# An antibody Fv against a transmembrane 9 superfamily member

A lysine on one of the target's strands marked this site, held in the starting model between a glutamate and an aspartate of the antibody's heavy chain. The target was a transmembrane 9 superfamily member from Pentapetalae, possibly a single domain of it. All structures and binding changes here were computed, and only experiments could confirm them.

Target sequence: MREPQMCNIMCRVILDKKIAKEIKRKIDDDYRVNMILDNLPLVVPVRRMDQESSFLYQHGYLVGLKGIYAGSKDEKYFINNHLAFTVKYHKDLQTDSARIVGFEVKPFSVKHEYEGTWNDKTRLTTCDPHAKRTVTNSESPQEVEDKKEIIFTYDVEFETVT

Starting Fv: VH: QVQLVQSGAEVKKTGSSVKVSCKASGYLINFTEIHWVRQAPGQALEWMGHFDPKIGDIKYNDKFKGRVTLTVDRSMSTAYMELSSLRSEDTAMYYCKTGGGDLQYWGQGTMVTVSS VL: DIVMTQSPDSLAVSLGERATINCKSSQSLYKSLIKSSKLTWYQQKPGQPPKLLIYWASNRASGVPDRFSGSGSGTDFTLTISSLQAEDVAVYYCQNDKTLPLTFGQGTKVEIK

Predicted structure:
């Protein structure tokens, strides 16, 4: 049985001006991040139709988005730094074996917070499995600018498909 | 500070449509799910659907059978809920809210009254 | 659809006494990712939108007084107000936050005896 994981910290990056500019360029280009799990491409499920419509799937997730704050004239750039993964599997009732049949993601932008000085044991206040808190929406998305600290996190959960 | 401000009360005839707006402060509308929930007088809350503008995900409660249309105008930081073919039982307070979990923000509500 | 059933429909409690509200779901709300149930409690006062009290069955939302606590898992849940205050007069709702469509209990009105 695969075990779900909540709020794994993947890495921490402090942007410089050059890297921030490059990320902004990729956001302007609608760059999508692709991943492969067990020969399955990463997809984002999108429901375009009401009622009985099937899901539409987009390959990869957008690395970021541009946004305008209400009353502001300046666009700002935000990075999708939290990934909620869903791994779908089919369980064969006869053999009790399982095959991975889907690899899906829901991206989020979140300005992570923590107390004290960063180290390899730091716990985030914005995403902490011990406090039973994960990213479900964002009060404050992660801006892309020079000197910004970006912490990448992910959840993994597993879902059976008949 | 995050705030959801909804449009004013509406009085509508049966068979018409209503479009309720929900303006978000800050960057919230661009990066979180917006849910629509209604409450008929003296009744429990009823979920109508949600829109996640990050990925374009829209989901509706089948109870409304295609009468609900959810949209987001990112440049105006505003979500919209349109309910068509209005019936008297659609008389309710309509709320927008952010998604579930530990932080939730609710609009103040928009009263929609449907009469013949 | 997950049916949420609250009991009692109304409750009169003396100031300072304990109020207990029960909620049952027709299907389990447990999520292994969070090792908890996706059950939410709201407080609603007249003329106001609902206010978040408890998320994931037992976690108090920010700014919610310690007298409010949630318990239970799976299909059976309880909201407890340990010492009822005058400002706690409201209708309380439980919500399935696990499976679409999101569904709410019918509400429990709490009054001062």
């Amino acid at each position: 049985m695969r075990e779900p994981q909540m709020c794994n910290i993947m890495c921490r990056v402090i942007l410089d001006k050059k890297i921030a500019k490059e990320i902004k360029r990729k956001i302007d280009d609608d760059y999508r991040v692709n991943m492969i799990l067990d020969n399955l491409p990463l997809v984002v499920p999108v429901r375009r139709m009401d009622q009985e419509s099937s899901f539409l799937y987009q390959h990869g997730y957008l690395v970021g988005l541009k946004g305008i704050y209400a009353g502001s004239k300046d666009e700002k750039y935000f990075i999708n730094n939290h990934l909620a993964f869903t791994v779908k599997y089919h369980k064969d009732l006869q053999t009790d074996s399982a095959r991975i049949v889907g690899f899906e993601v829901k991206p989020f932008s979140v300005k992570h917070e923590y107390e004290g000085t960063w180290n390899d044991k730091t716990r985030l206040t914005t995403c902490d499995p011990h406090a039973k808190r994960t990213v479900t929406n964002s009060e404050s998305p992660q801006e892309v600018e020079d000197k910004k600290e970006i912490i990448f996190t992910y959840d993994v959960e597993f879902e059976t498909v008949t | 500070q995050v705030q959801l401000v909804q449009s004013g009360a509406e009085v509508k005839k049966t068979g018409s449509s209503v479009k309720v707006s929900c303006k978000a402060s800050g960057y919230l509308i661009n990066f979180t799910e917006i849910h629509w929930v209604r409450q008929a007088p003296g009744q429990a809350l009823e979920w109508m659907g949600h829109f996640d503008p990050k990925i374009g995900d829209i989901k509706y409660n089948d109870k409304f059978k295609g009468r609900v249309t959810l949209t987001v105008d990112r440049s105006m930081s505003t979500a919209y809920m349109e309910l068509s073919s209005l019936r008297s039982e659609d008389t309710a307070m309509y709320y927008c809210k952010t998604g579930g979990g530990d932080l939730q923000y609710w609009g103040q509500g928009t009263m929609v009254t449907v009469s013949s | 659809d997950i049916v949420m059933t609250q009991s009692p429909d109304s409750l009169a409690v003396s100031l300072g006494e304990r109020a207990t509200i029960n909620c049952k779901s027709s299907q389990s709300l447990y999520k292994s990712l969070i090792k908890s149930s996706k059950l939410t409690w709201y407080q609603q006062k007249p003329g106001q939108p609902p206010k978040l009290l408890i998320y994931w069955a037992s976690n108090r939302a920010s700014g919610v007084p310690d007298r409010f606590s949630g318990s239970g898992s799976g299909t059976d849940f309880t909201l407890t107000i340990s010492s009822l205050q005058a400002e706690d007069v409201a209708v309380y709702y439980c919500q399935n936050d696990k499976t679409l469509p999101l569904t709410f209990g019918q509400g429990t009105k709490v009054e001062i005896k």

Numbering is sequential along each chain and follows no antibody scheme. Binder residues are marked heavy or light, and all others belong to the target. Each variant was made from the template, the best design up to that point.

## Heavy CDR loops around Lys106 and Leu65

Heavy T32I with heavy I55M sent computed binding sharply down. Heavy Ile55 had rested against Val44 and Pro107, while heavy Thr32 only grazed Asn137 and Ser138. The variant could not be placed reliably on the target, so its contacts offered no explanation.

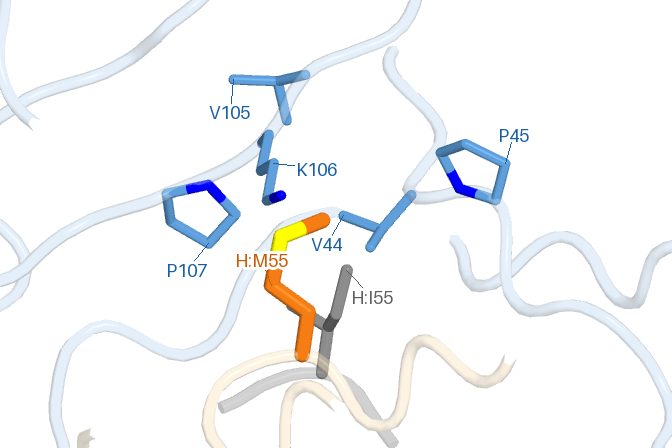
Heavy I55M near Val44 and Pro107, with the old side chain gray, the new one orange and target residues blue. Only one of the repeated predictions is pictured each time, with dashes for its possible hydrogen bonds; only those that persist from model to model count as bonds in the text.

Computed binding went up with heavy K54R, I58Q and T98K, and this variant became the template. Heavy Arg54 kept the lysine's packing against Leu65 and Phe108, though close to the like charge of Lys106, and the other new side chains made only glancing contact. Heavy Leu28 settled onto Gly67, Ile68 and Tyr69 as heavy Tyr27 withdrew. That rearrangement may have helped, but no single substitution could be credited.

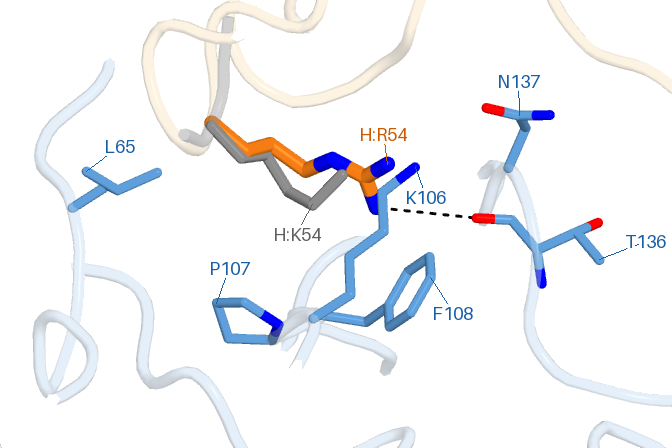
Heavy K54R beside Leu65, Lys106 and Phe108.

Heavy L28T and R54Q brought computed binding far down. Heavy Leu28 had covered Gly67, Ile68, Tyr69, Phe78 and Pro141, a largely hydrophobic patch that the shorter, polar threonine hardly reached. Heavy Gln54 stayed against Leu65 and hydrogen-bonded to Asn80, while heavy Asn30 lost its bond to the Lys66 backbone. The uncovered patch seemed the likeliest cost.

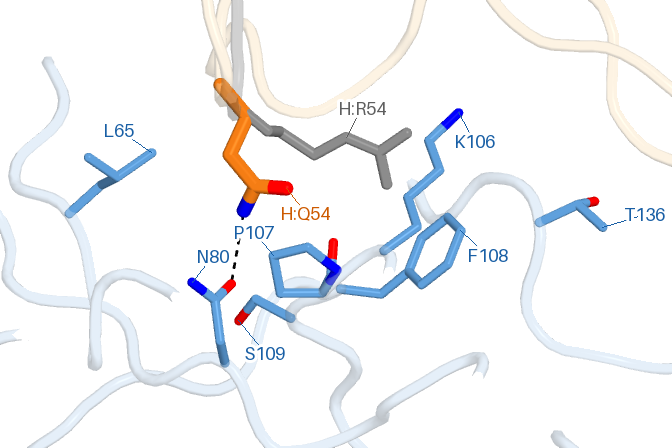
Heavy R54Q with Leu65, Asn80 and Phe108.

With heavy E33Q and L103D, computed binding fell steeply. Heavy Glu33 had formed a salt bridge with Lys106, and heavy Leu103 had lain against Glu139. An aspartate beside Glu139 might be repelled, but no dependable model of the complex emerged to support that idea.

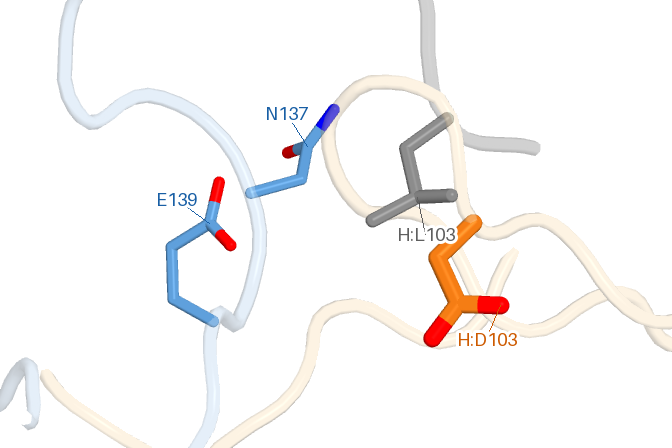
Heavy L103D near Asn137 and Glu139.

Pairing heavy Y27I with heavy R54Q raised computed binding, and both were carried forward. Heavy position 27 was peripheral before and after. Heavy Gln54 again kept Leu65 and bonded to Asn80, and it removed a positive charge near Lys106, a plausible benefit. This result also pointed to heavy L28T as the trouble in the earlier pairing.

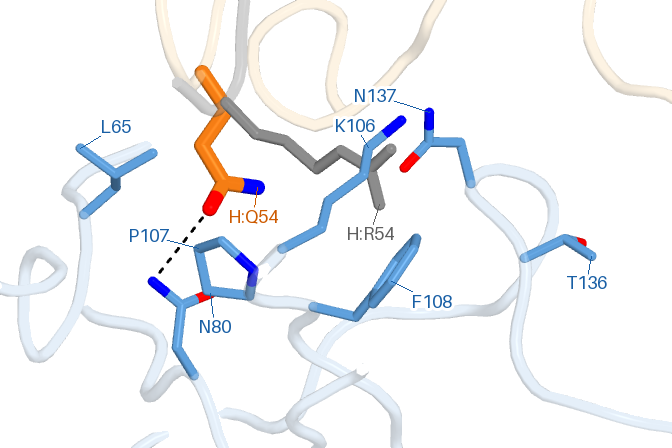
Heavy R54Q among Leu65, Asn80 and Lys106.

## The Lys66 backbone and the Arg47 strand

Heavy N30Q with light T99I left computed binding about level, and the template stayed. Heavy Gln30 preserved the asparagine's hydrogen bond to the Lys66 backbone and added packing against Leu65. Neither side chain at light position 99 engaged the target consistently.

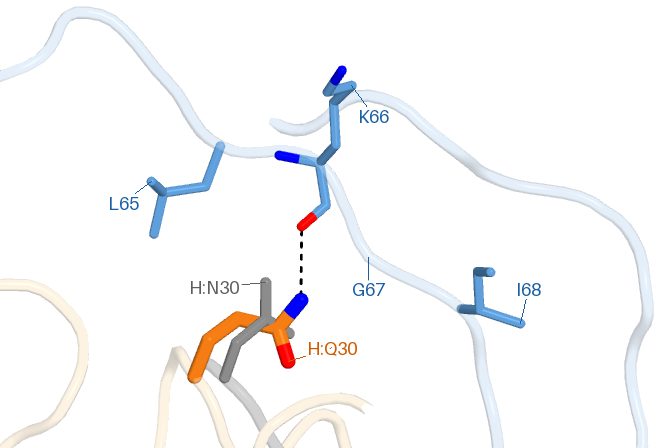
Heavy N30Q beside Leu65 and Lys66.

Computed binding dropped a long way with heavy E33T, G56E and L103E. Heavy Glu56 gained a salt bridge to Arg48, and heavy Lys98 gained one to Glu139. However, heavy positions 33 and 103 lost what were only faint contacts in this comparison, and heavy Phe31 came away from Ser109 and Pro141. The new charge pairs apparently could not offset the disturbed packing or the loss of a flexible glycine.

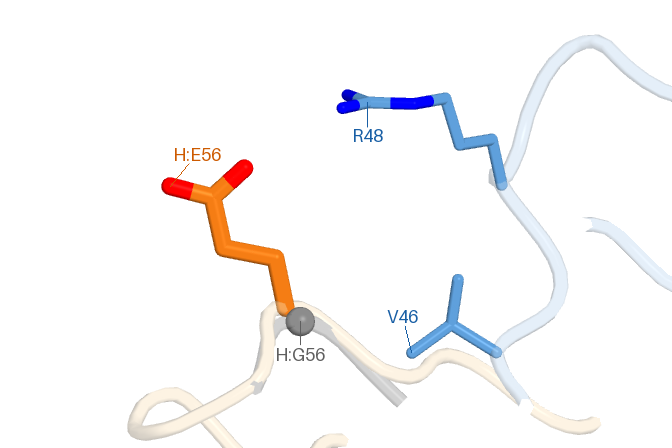
Heavy G56E with Val46 and Arg48.

Heavy N30Q with heavy K59A moved computed binding up and gave the next template. The bond to the Lys66 backbone persisted. Heavy Lys59 had pressed its positive charge against Arg47, whereas alanine scarcely reached it. Since heavy N30Q had appeared in a neutral variant, relief of that repulsion was the more probable cause.

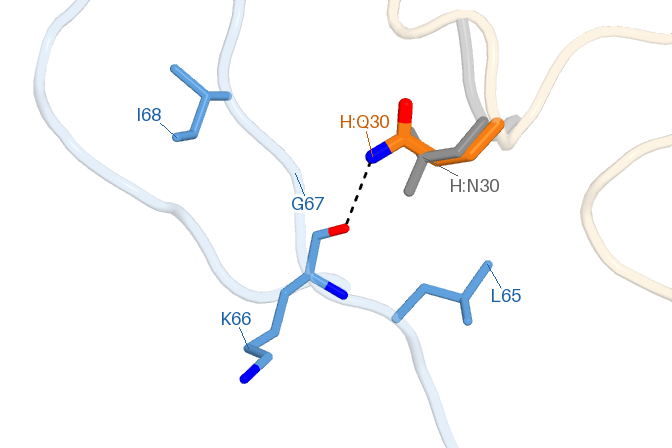
Heavy N30Q along Leu65, Lys66, Gly67 and Ile68.

## Light CDR1 and the Tyr69 patch

Combining heavy D57W with light S32A and L33N drove computed binding sharply down. Heavy Asp57 had held Arg47 through a salt bridge and a hydrogen bond to its backbone, which tryptophan exchanged for packing against Pro45, Val46 and Phe55. Light Asn33 bonded to Glu157 but gave up the leucine's contact with Met6 and Asp155, while light position 32 stayed marginal. Either exchange could have been costly.

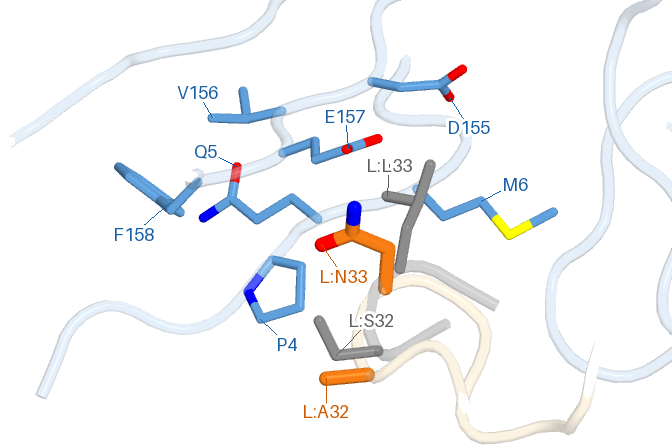
Light L33N and S32A near Pro4, Met6, Asp155 and Glu157.

Heavy L28V, F31G and G100A lowered computed binding. Valine no longer reached Gly67 or Ile68, and glycine gave up the ring of heavy Phe31, which had lain against Leu65, Phe78, Ser109 and Pro141. Heavy position 100 still only brushed Asn137. Thinner hydrophobic packing was a reasonable explanation, although heavy Asp52 also lost its salt bridge to Lys106.

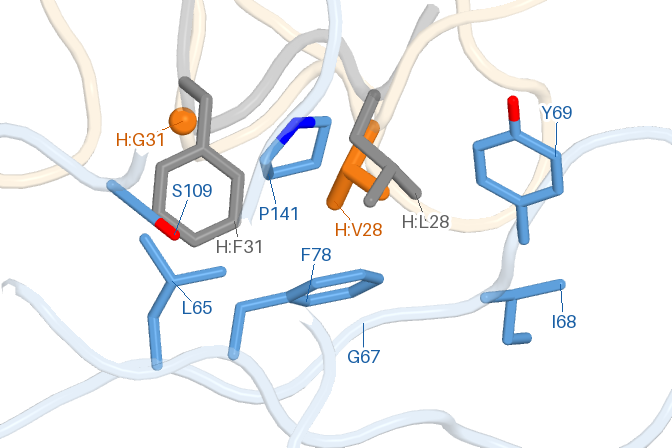
Heavy L28V and F31G with Leu65, Tyr69, Phe78 and Pro141.

Computed binding went down with heavy L28Q, heavy D102N and light K35R. Heavy Gln28 hydrogen-bonded to Tyr69 but left Gly67 and Ile68. Neutral heavy Asn102 lost the aspartate's salt bridge to Arg133 and its bond to Asn137, and light position 35 remained at the fringe. Both heavy substitutions may have contributed.

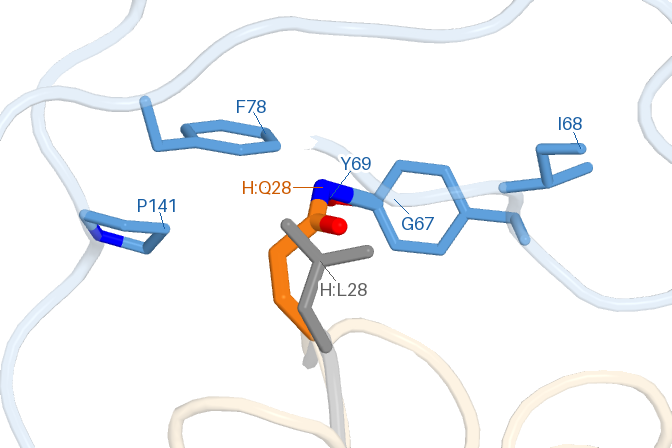
Heavy L28Q against Gly67, Ile68, Tyr69 and Phe78.

## Heavy and light contacts at Lys106, Asn80 and Arg47

Heavy E33L with light L100I made little difference to computed binding and was not kept. The salt bridge from heavy Glu33 to Lys106 disappeared, while light Ile100 made closer contact with Arg47. Either that bridge was dispensable or the new packing made up for it.

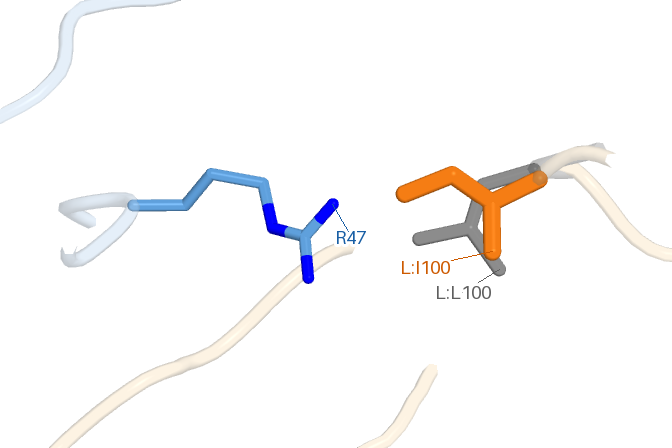
Light L100I beside Arg47.

Under heavy Q54I and light L100Y, computed binding declined. Isoleucine could not hydrogen-bond to Asn80 and only skimmed Leu65, while light Tyr100 leaned on Arg47. The backbone bond from heavy Ile55 to target Gln58 also went, as did the heavy Glu33 salt bridge, suggesting a wider disturbance around heavy CDR2.

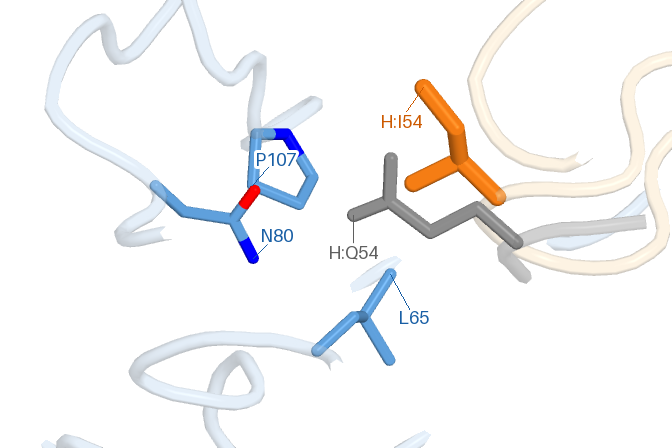
Heavy Q54I with Leu65, Asn80 and Pro107.

Heavy E33W, H50S and D57Q took computed binding down. Heavy Trp33 and heavy Ser50 found no lasting partner, and heavy Gln57 retained only a trace of the aspartate's hold on Arg47. Losing heavy Glu33 had been tolerated once, which cast suspicion on heavy D57Q, though the bulky tryptophan could also have mattered.

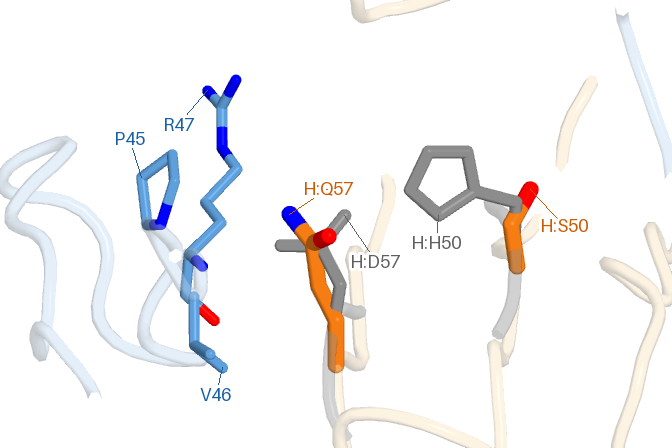
Heavy D57Q and H50S near Pro45, Val46 and Arg47.

Heavy Q54F with light L33Y produced a large fall in computed binding. Heavy Phe54 lay against Leu65, Asn80 and Pro107 without the glutamine's hydrogen bond, and light Tyr33 met the same residues as the leucine had. Heavy Gln30 and heavy Ile55 lost their bonds to Lys66 and target Gln58, so the larger rings may have shifted the Fv.

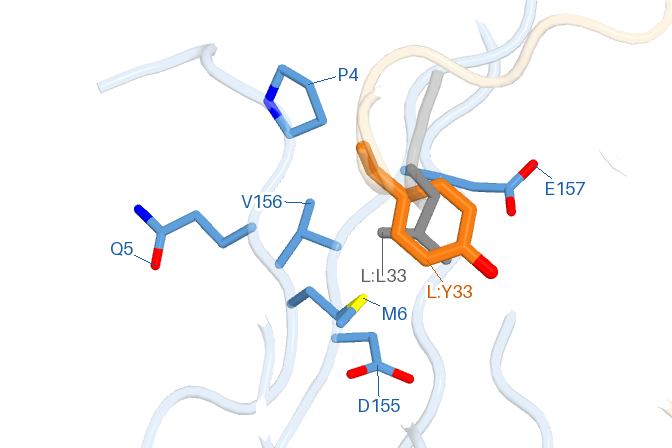
Light L33Y among Pro4, Met6, Asp155 and Glu157.

Computed binding went down with heavy I27F, D57Y and Q58Y. Heavy Phe27 made no stable contact, heavy Tyr57 left Arg47 for Val46 and Phe55, and heavy Tyr58 met Arg47 in place of Met49. Aromatic packing again appeared to be a poor replacement for the charge pair with Arg47.

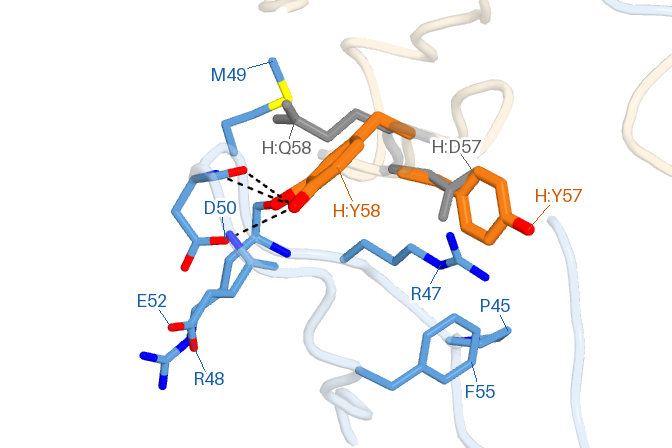
Heavy D57Y and Q58Y with Arg47, Met49 and Phe55.

## The whole interface

The best design was the template established by heavy N30Q and K59A, and its computed binding stood far above that of the start. It carried heavy Y27I, N30Q, K54Q, I58Q, K59A and T98K with an unchanged light chain, and its interface was predicted with confidence.

Final Fv: VH: QVQLVQSGAEVKKTGSSVKVSCKASGILIQFTEIHWVRQAPGQALEWMGHFDPQIGDQAYNDKFKGRVTLTVDRSMSTAYMELSSLRSEDTAMYYCKKGGGDLQYWGQGTMVTVSS VL: DIVMTQSPDSLAVSLGERATINCKSSQSLYKSLIKSSKLTWYQQKPGQPPKLLIYWASNRASGVPDRFSGSGSGTDFTLTISSLQAEDVAVYYCQNDKTLPLTFGQGTKVEIK

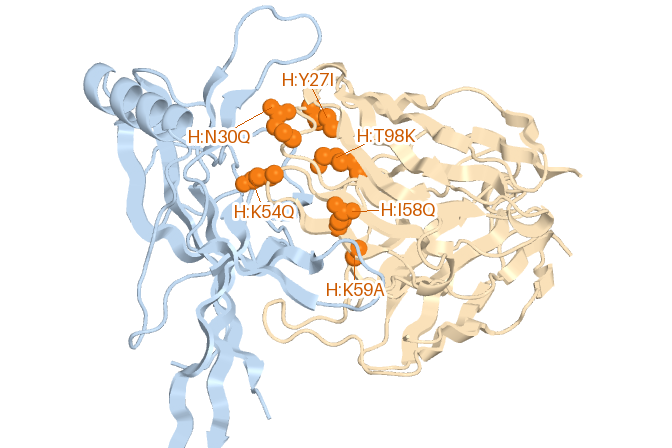
The final complex, with the target pale blue, the binder pale orange and side chains that differ from the start as orange spheres.

Substitutions always came in groups, so the preferences at single positions remained inferences. The predictions favored substantial hydrophobic side chains over the patch around Tyr69, Phe78 and Pro141, as supplied by heavy Leu28 and heavy Phe31, and light Leu33 against Pro4 and Met6. They favored amides at heavy position 54, bonding to Asn80, and at heavy position 30, bonding to the Lys66 backbone.

Opposite the target's basic residues, the favored designs kept acids: heavy Asp57 for Arg47, heavy Asp102 for Arg133 and heavy Asp52 for Lys106, where heavy Glu33 seemed more replaceable. The predictions argued against positive charge at heavy positions 54 and 59, smaller or polar residues on the hydrophobic patch, and acids at heavy position 103 near Glu139. They also disfavored hydrophobic bulk in place of the polar contacts at heavy positions 54 and 57.